Scientist: The target is an Inovirus Gp2 family protein from Alcaligenaceae, or possibly one domain of it: MKSHRYNPEYQAINFNTTLKALEVHPRLFVVRCDLRFPEVETLAQTDSRVITRFFASLKAKIRADLKRKEKAWRRKLSCNLNYVWVREYGDVNRKKHYHILLFLNKDVYHSLGDYLAIAGNLSSMIRQAWLSATNLNHPDFFPLVEFGRTFYLDKNSADIRFQIQGVLVIADYLAKNLTKRYGDGERSIGSSL

The starting design is a 63-residue minibinder: MDDFDDFIDSILSFLDSYLDSLSPDNKKEYRYVMKFLDLFLPGDEGKNPTVVKLYKKIKKVLA

In silico complex, binder last:
């Protein structure tokens, strides 16, 4: 019986974060992405605060972008960023990396945009936030942010139960204990809760 | 078909243990479980013994 490859505390974080996000915005755009470090050694890869700086930078970029969109659309907008992150280490290179799941208001952001762009869309904002957090000021480092699947969650959709199943399955998969390390003074999981 | 049923069994088992770990003061967390059950398994309260058990636990706390 494979009763628990999952950590129950991590499952609770994933569950509550997803439900909180749906309470705040009825239509969500959900983005899975990975945050990595370059091959060369950097101070950021040993810094436990890098993930906190990433979310602070991303929130600031969203706030600035909302102000631009409010002027252009002539309406008040909101986008509360909810998220879960998990820290893991690569089997081969032994470097820290983060798996994250971002929950955004679909009414403001419904796609990542062009991955080749260095500015002007959601994907570039996420990449710039990571470069800011790691103090890497060159677009050659954009591939350190790797985008995965995206999902929609719509509380009023006929498909909501399948949508929420899909998100929870991915979130719980990211929370497996397979390559995590404990007892090193750094957290292995965090969230916007 | 069987994958969906496996997910239902897995998530309900998790929620059962999760509710047992909560204090009666964690009312927000109880409400999130109730909202999930309403969204994900509407109308199953009277048909699924585990769902019935979960709603009873929640109603005991939320009155």

What is the site like?

Colleague: It is mostly helical. One target stretch presents Ala12, Phe15, Asn16, Leu19 and Glu23, and another presents Arg161, Ile164, Gln165 and Leu168. The binder covers them with two helices rich in aromatic residues. Every structure and binding change here is computed, not measured. Each step mutates the template, the best design so far, and is compared with it.

Scientist: V33L would impair recognition of the target. True?

Colleague: True, a large loss is predicted. Binder Val33, in helix 2, packs against target Phe15, and with leucine no reliable pose emerges. The longer side chain may crowd the ring.

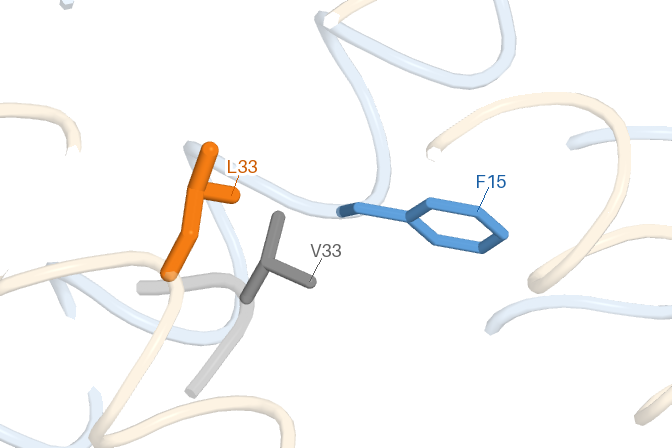
V33L beside target Phe15, with the old side chain gray, the new one orange and target residues blue. Throughout, dashed lines are the polar contacts of just the one model drawn; the text counts only contacts that most of the models share.

Scientist: What's V33M/F40R likely to do to binding?

Colleague: Likely diminish it sharply, leaving the pose uncertain. Methionine lengthens binder position 33, while arginine replaces a helix 2 ring lying against target Arg161 and Ile164. Crowding or repulsion from Arg161 could be responsible.

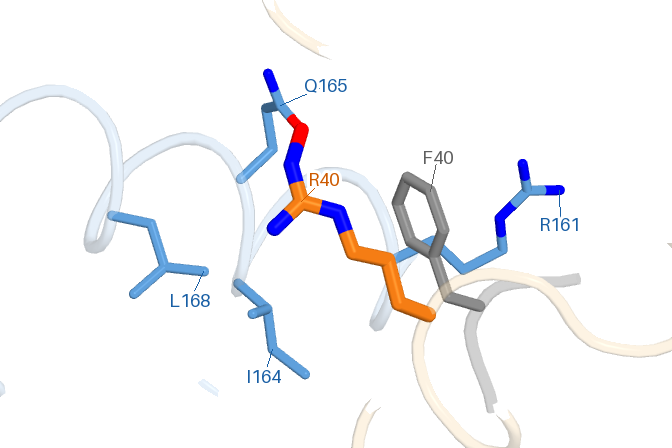
F40R with target Arg161, Ile164, Gln165 and Leu168.

Scientist: Is the L15F variant likely to gain or lose affinity?

Colleague: Likely to lose a great deal. Binder Leu15, in helix 1, also touches target Phe15. The variant has no dependable placement, suggesting there is too little room for another ring.

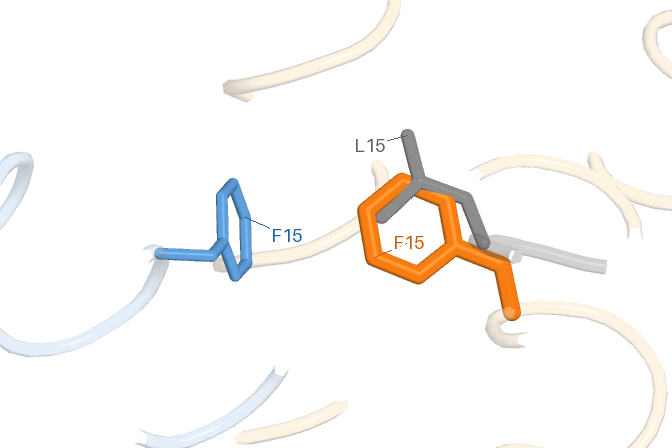
Binder mutation L15F beside target Phe15.

Scientist: What does F14Y/F36H do to affinity?

Colleague: Lowers it greatly in the prediction, with no clear pose. Binder Phe14 rests on target Gln11, Ala12 and Phe15, and binder Phe36 on target Phe15, Ile164 and Leu168. Both mutations put polar groups into largely nonpolar packing, so either could be costly.

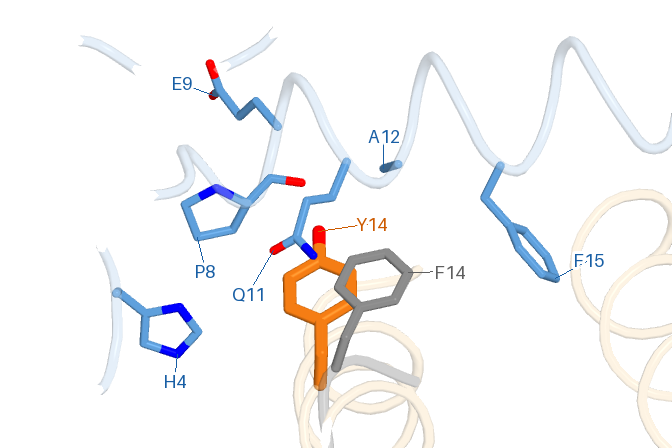
F14Y laid onto the earlier pose, near target Pro8, Gln11, Ala12 and Phe15.

Scientist: Would F14L/K35R impair recognition?

Colleague: Yes, severely, the model predicts, and it cannot place the binder with confidence. Leucine removes the broad ring at binder position 14. Arginine keeps the charge that binder Lys35 uses in a salt bridge with target Glu23. I suspect the lost ring, but this step cannot separate them.

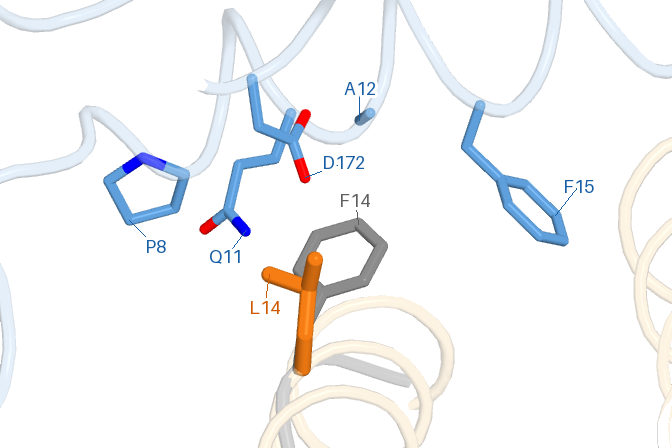
F14L laid onto the earlier pose, near target Pro8, Gln11, Ala12 and Phe15.

Scientist: What's F14L/L15G likely to do?

Colleague: Likely weaken binding considerably, with the pose unresolved. Both binder residues pack on target Phe15, and both shrink. Glycine may also loosen helix 1.

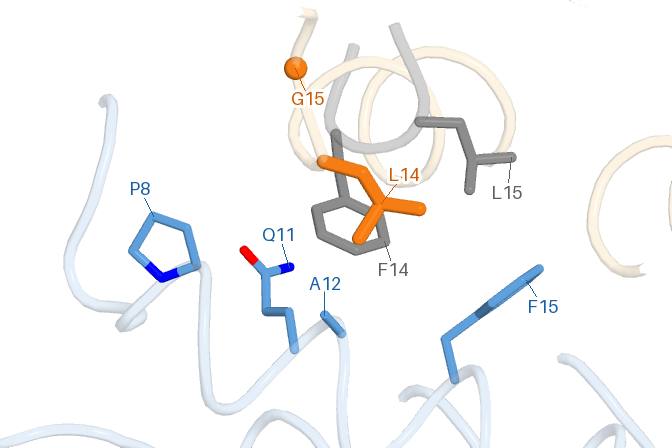
F14L/L15G laid onto the earlier pose, near target Gln11, Ala12 and Phe15.

Scientist: Assess V33I/F40L for a gain or loss of affinity.

Colleague: Likely a large loss, without a trustworthy pose. Isoleucine adds a carbon beside target Phe15, and leucine offers target Arg161 and Ile164 no flat ring. Both remain hydrophobic, so shape seems to matter too.

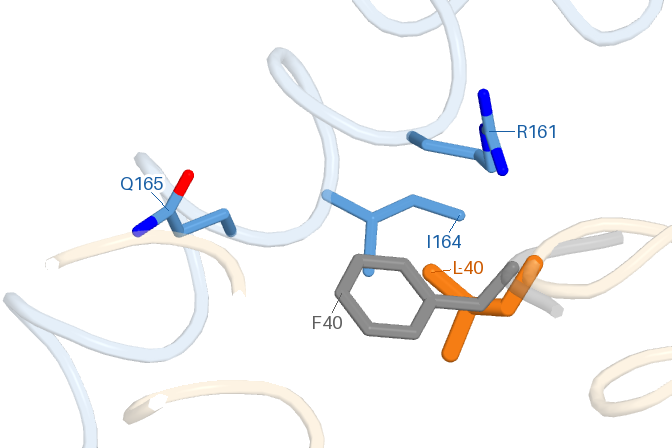
F40L with target Arg161, Ile164 and Gln165.

Scientist: What does Y18R/E29D do to affinity?

Colleague: Predicted affinity falls steeply, and no convincing complex forms. Binder Tyr18 packs on target Ala12 and hydrogen bonds to target Asn16, a combination flexible arginine may struggle to reproduce. Binder Glu29 only grazes Asn16, though shortening it could contribute.

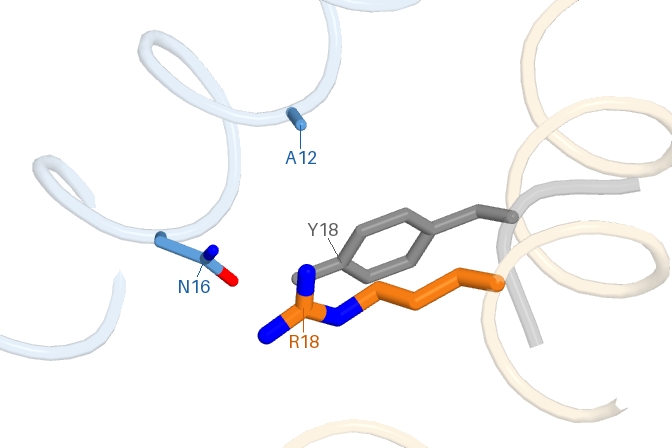
Y18R with target Ala12 and Asn16.

Scientist: P42V would impair recognition. True?

Colleague: Not true; predicted recognition improves greatly, and this becomes the template. Neither proline nor valine at this binder loop position touches the target consistently, but binder Leu39 now packs on target Ile160. Releasing proline's backbone constraint may let the end of helix 2 settle closer.

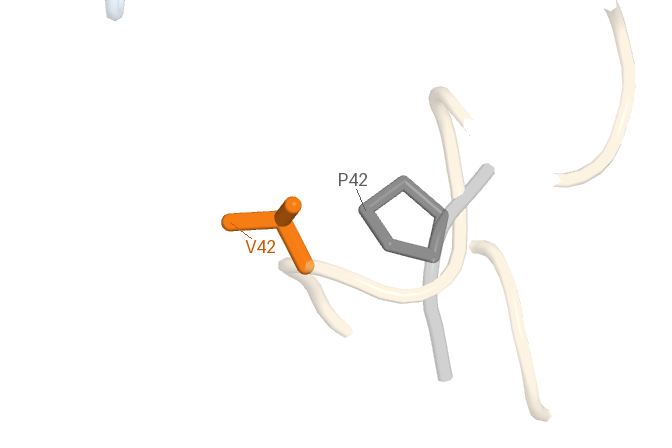
P42V, with no target residue close enough to be drawn.

Scientist: What's Y18M/Y32H likely to do to binding?

Colleague: Likely diminish it badly, leaving the pose in doubt. Methionine lacks the hydroxyl binder Tyr18 offers target Asn16. Binder Tyr32 lies across target Asn16, Leu19, Lys20 and Glu23 and hydrogen bonds to Glu23, a reach histidine may not match.

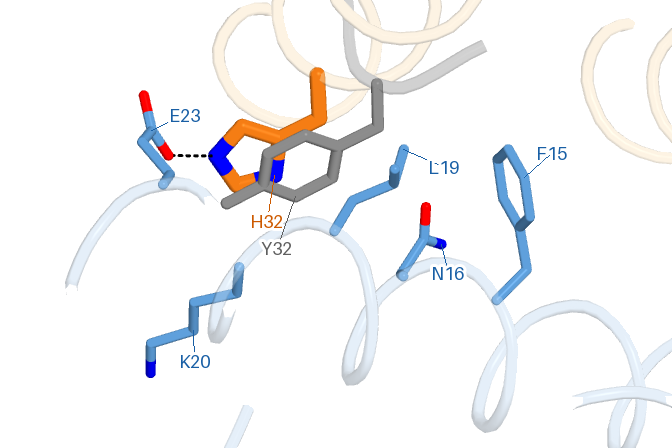
Y32H with target Asn16, Leu19, Lys20 and Glu23.

Scientist: Is D2M/G46A likely to gain or lose affinity?

Colleague: Likely to gain, and both mutations join the template. Binder Asp2 has no lasting target contact, whereas Met2 makes a backbone hydrogen bond to target Gln165, which binder Met1 now packs against. Loop position 46 stays off the target, though alanine might stiffen the loop. Either mutation could be helping.

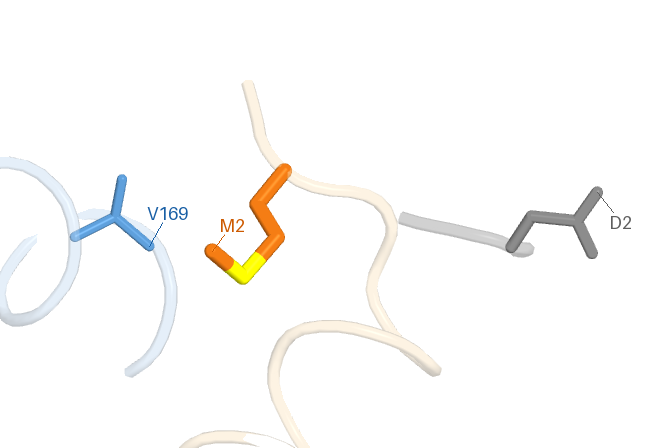
D2M near target Val169, with the old binder laid onto the new pose.

Scientist: What does R31K/L39A do to affinity?

Colleague: Lowers it heavily in the model, with no secure pose. Binder Arg31 forms a salt bridge with target Glu23, and lysine keeps the charge but has less reach. Alanine removes most of the side chain with which binder Leu39 meets target Ile160. Both could matter.

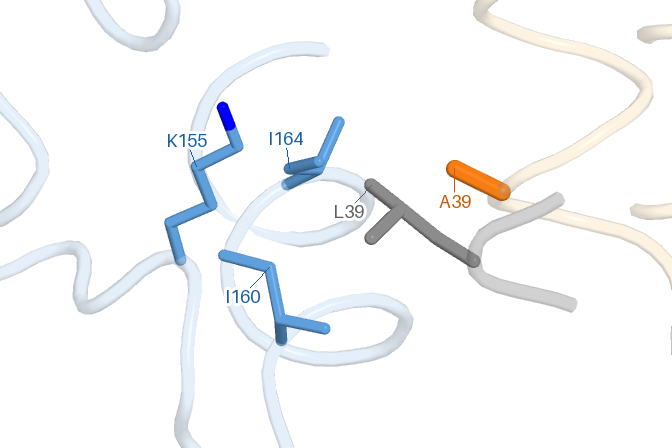
L39A with target Lys155, Ile160 and Ile164.

Scientist: Would I8F/I11Q impair recognition?

Colleague: No, recognition is predicted to improve, so the template takes both. In helix 1, position 8 makes no regular target contact, and position 11 just brushes target Phe15 and Leu168, before and after. Elsewhere, binder Phe14 gains packing on target Pro8, and binder Leu39 on target Lys155. Binder Lys35 takes over from Tyr32 in packing on target Glu23. The helices may shift subtly, but the mutated residues' own contacts don't explain the gain.

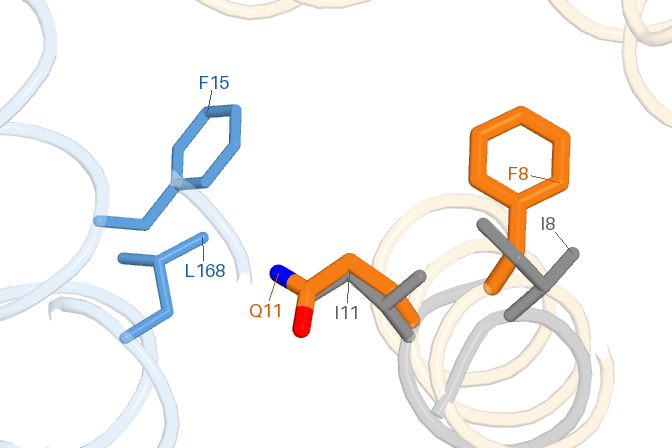
I8F/I11Q with target Phe15 and Leu168.

Scientist: What's F14K/E45D likely to do?

Colleague: Likely diminish binding drastically, with no credible placement. Lysine puts a charge where binder Phe14 covers target Pro8, Gln11 and Ala12. Binder Glu45, in a loop, packs on target Arg161 and forms a salt bridge with it, which the shorter aspartate may not reach.

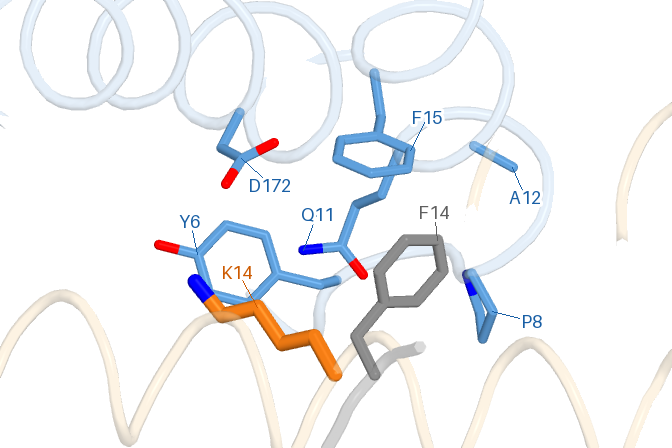
F14K with target Pro8, Gln11, Ala12 and Phe15.

Scientist: Assess K35R by itself: gain or loss?

Colleague: Likely neither; affinity probably holds, and the template keeps lysine. Binder Lys35 packs on target Glu23, while arginine forms a salt bridge with it, apparently an even trade. That points toward F14L as the trouble in F14L/K35R, although the template differs.

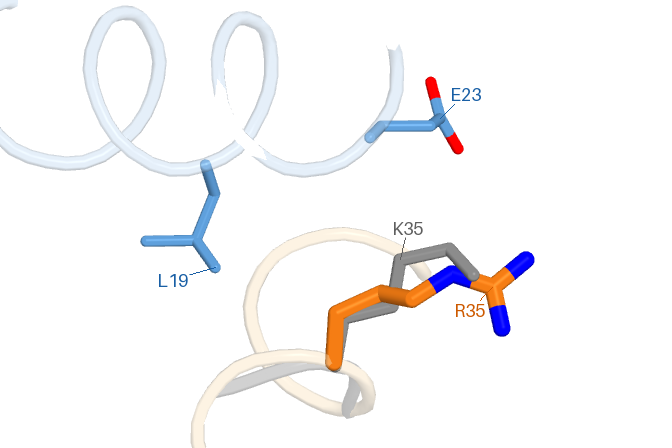
K35R with target Leu19 and Glu23.

Scientist: What does M2W/Y32L do to affinity?

Colleague: Lowers it a lot, by the prediction. Binder Trp2 keeps the backbone bond to target Gln165. Binder Leu32 still packs on target Asn16, Leu19 and Lys20, but cannot hydrogen bond to Glu23. Binder Phe14 also loses target Pro8, and binder Phe36 loses target Ile164, while binder Lys35 swaps packing on Glu23 for a salt bridge. The missing hydroxyl is a plausible cause, but tryptophan's bulk cannot be excluded.

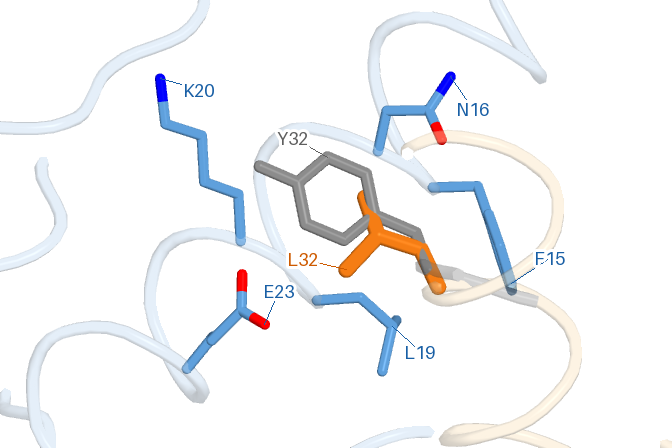
Y32L with target Asn16, Leu19, Lys20 and Glu23.

Scientist: M2D/Q11I would impair recognition. True?

Colleague: True, the predicted loss is large. Both positions revert to their starting residues. Binder Asp2 loses the backbone bond to target Gln165, and binder Ile11 skims only target Phe15. Binder Phe14 loses target Pro8, and binder Phe36 loses target Leu19. Binder Tyr32 regains packing on target Glu23, and binder Lys35 switches to a salt bridge there, evidently without compensating. Met2, Gln11 or both appear to matter.

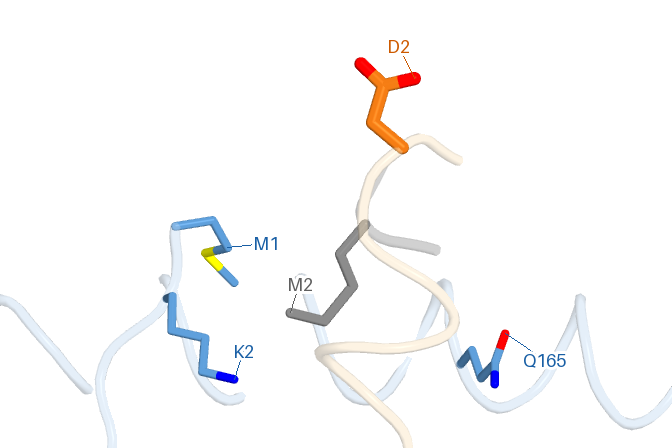
Binder mutation M2D with target Met1, Lys2 and Gln165.

Scientist: Which design is best overall?

Colleague: The one carrying D2M/I8F/I11Q/P42V/G46A, with a confidently modelled interface and far better predicted binding than the start: MMDFDDFFDSQLSFLDSYLDSLSPDNKKEYRYVMKFLDLFLVGDEAKNPTVVKLYKKIKKVLA

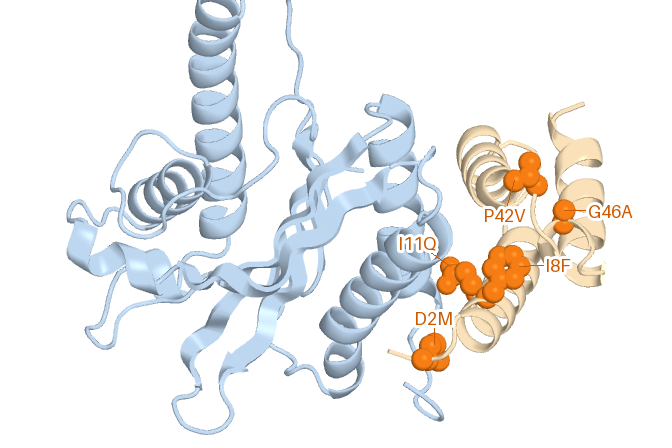
The final complex, with the target pale blue, the binder pale orange and side chains that differ from the start as orange spheres.

Scientist: So what does this target want from a binder?

Colleague: The predictions favor closely fitted hydrophobic residues: binder Leu15, Val33 and Phe36 around target Phe15, and binder Phe14 over target Pro8, Gln11 and Ala12. Along the other stretch, binder Phe4, Phe7, Leu39 and Phe40 cover the surface from target Ile160 to Val169.

They also favor specific polar partners: binder Tyr18 for target Asn16, binder Tyr32 and Arg31 for target Glu23, and binder Glu45 for target Arg161. Position 35 accepts lysine or arginine. Many of these residues change only in pairs, and Phe4 and Phe7 never change, so their individual importance is inferred.

Avoid enlarging binder Leu15 or Val33, and be wary of replacing the interface rings. The predicted gains come from the margins, most clearly valine in place of proline at position 42, with the central packing residues left intact.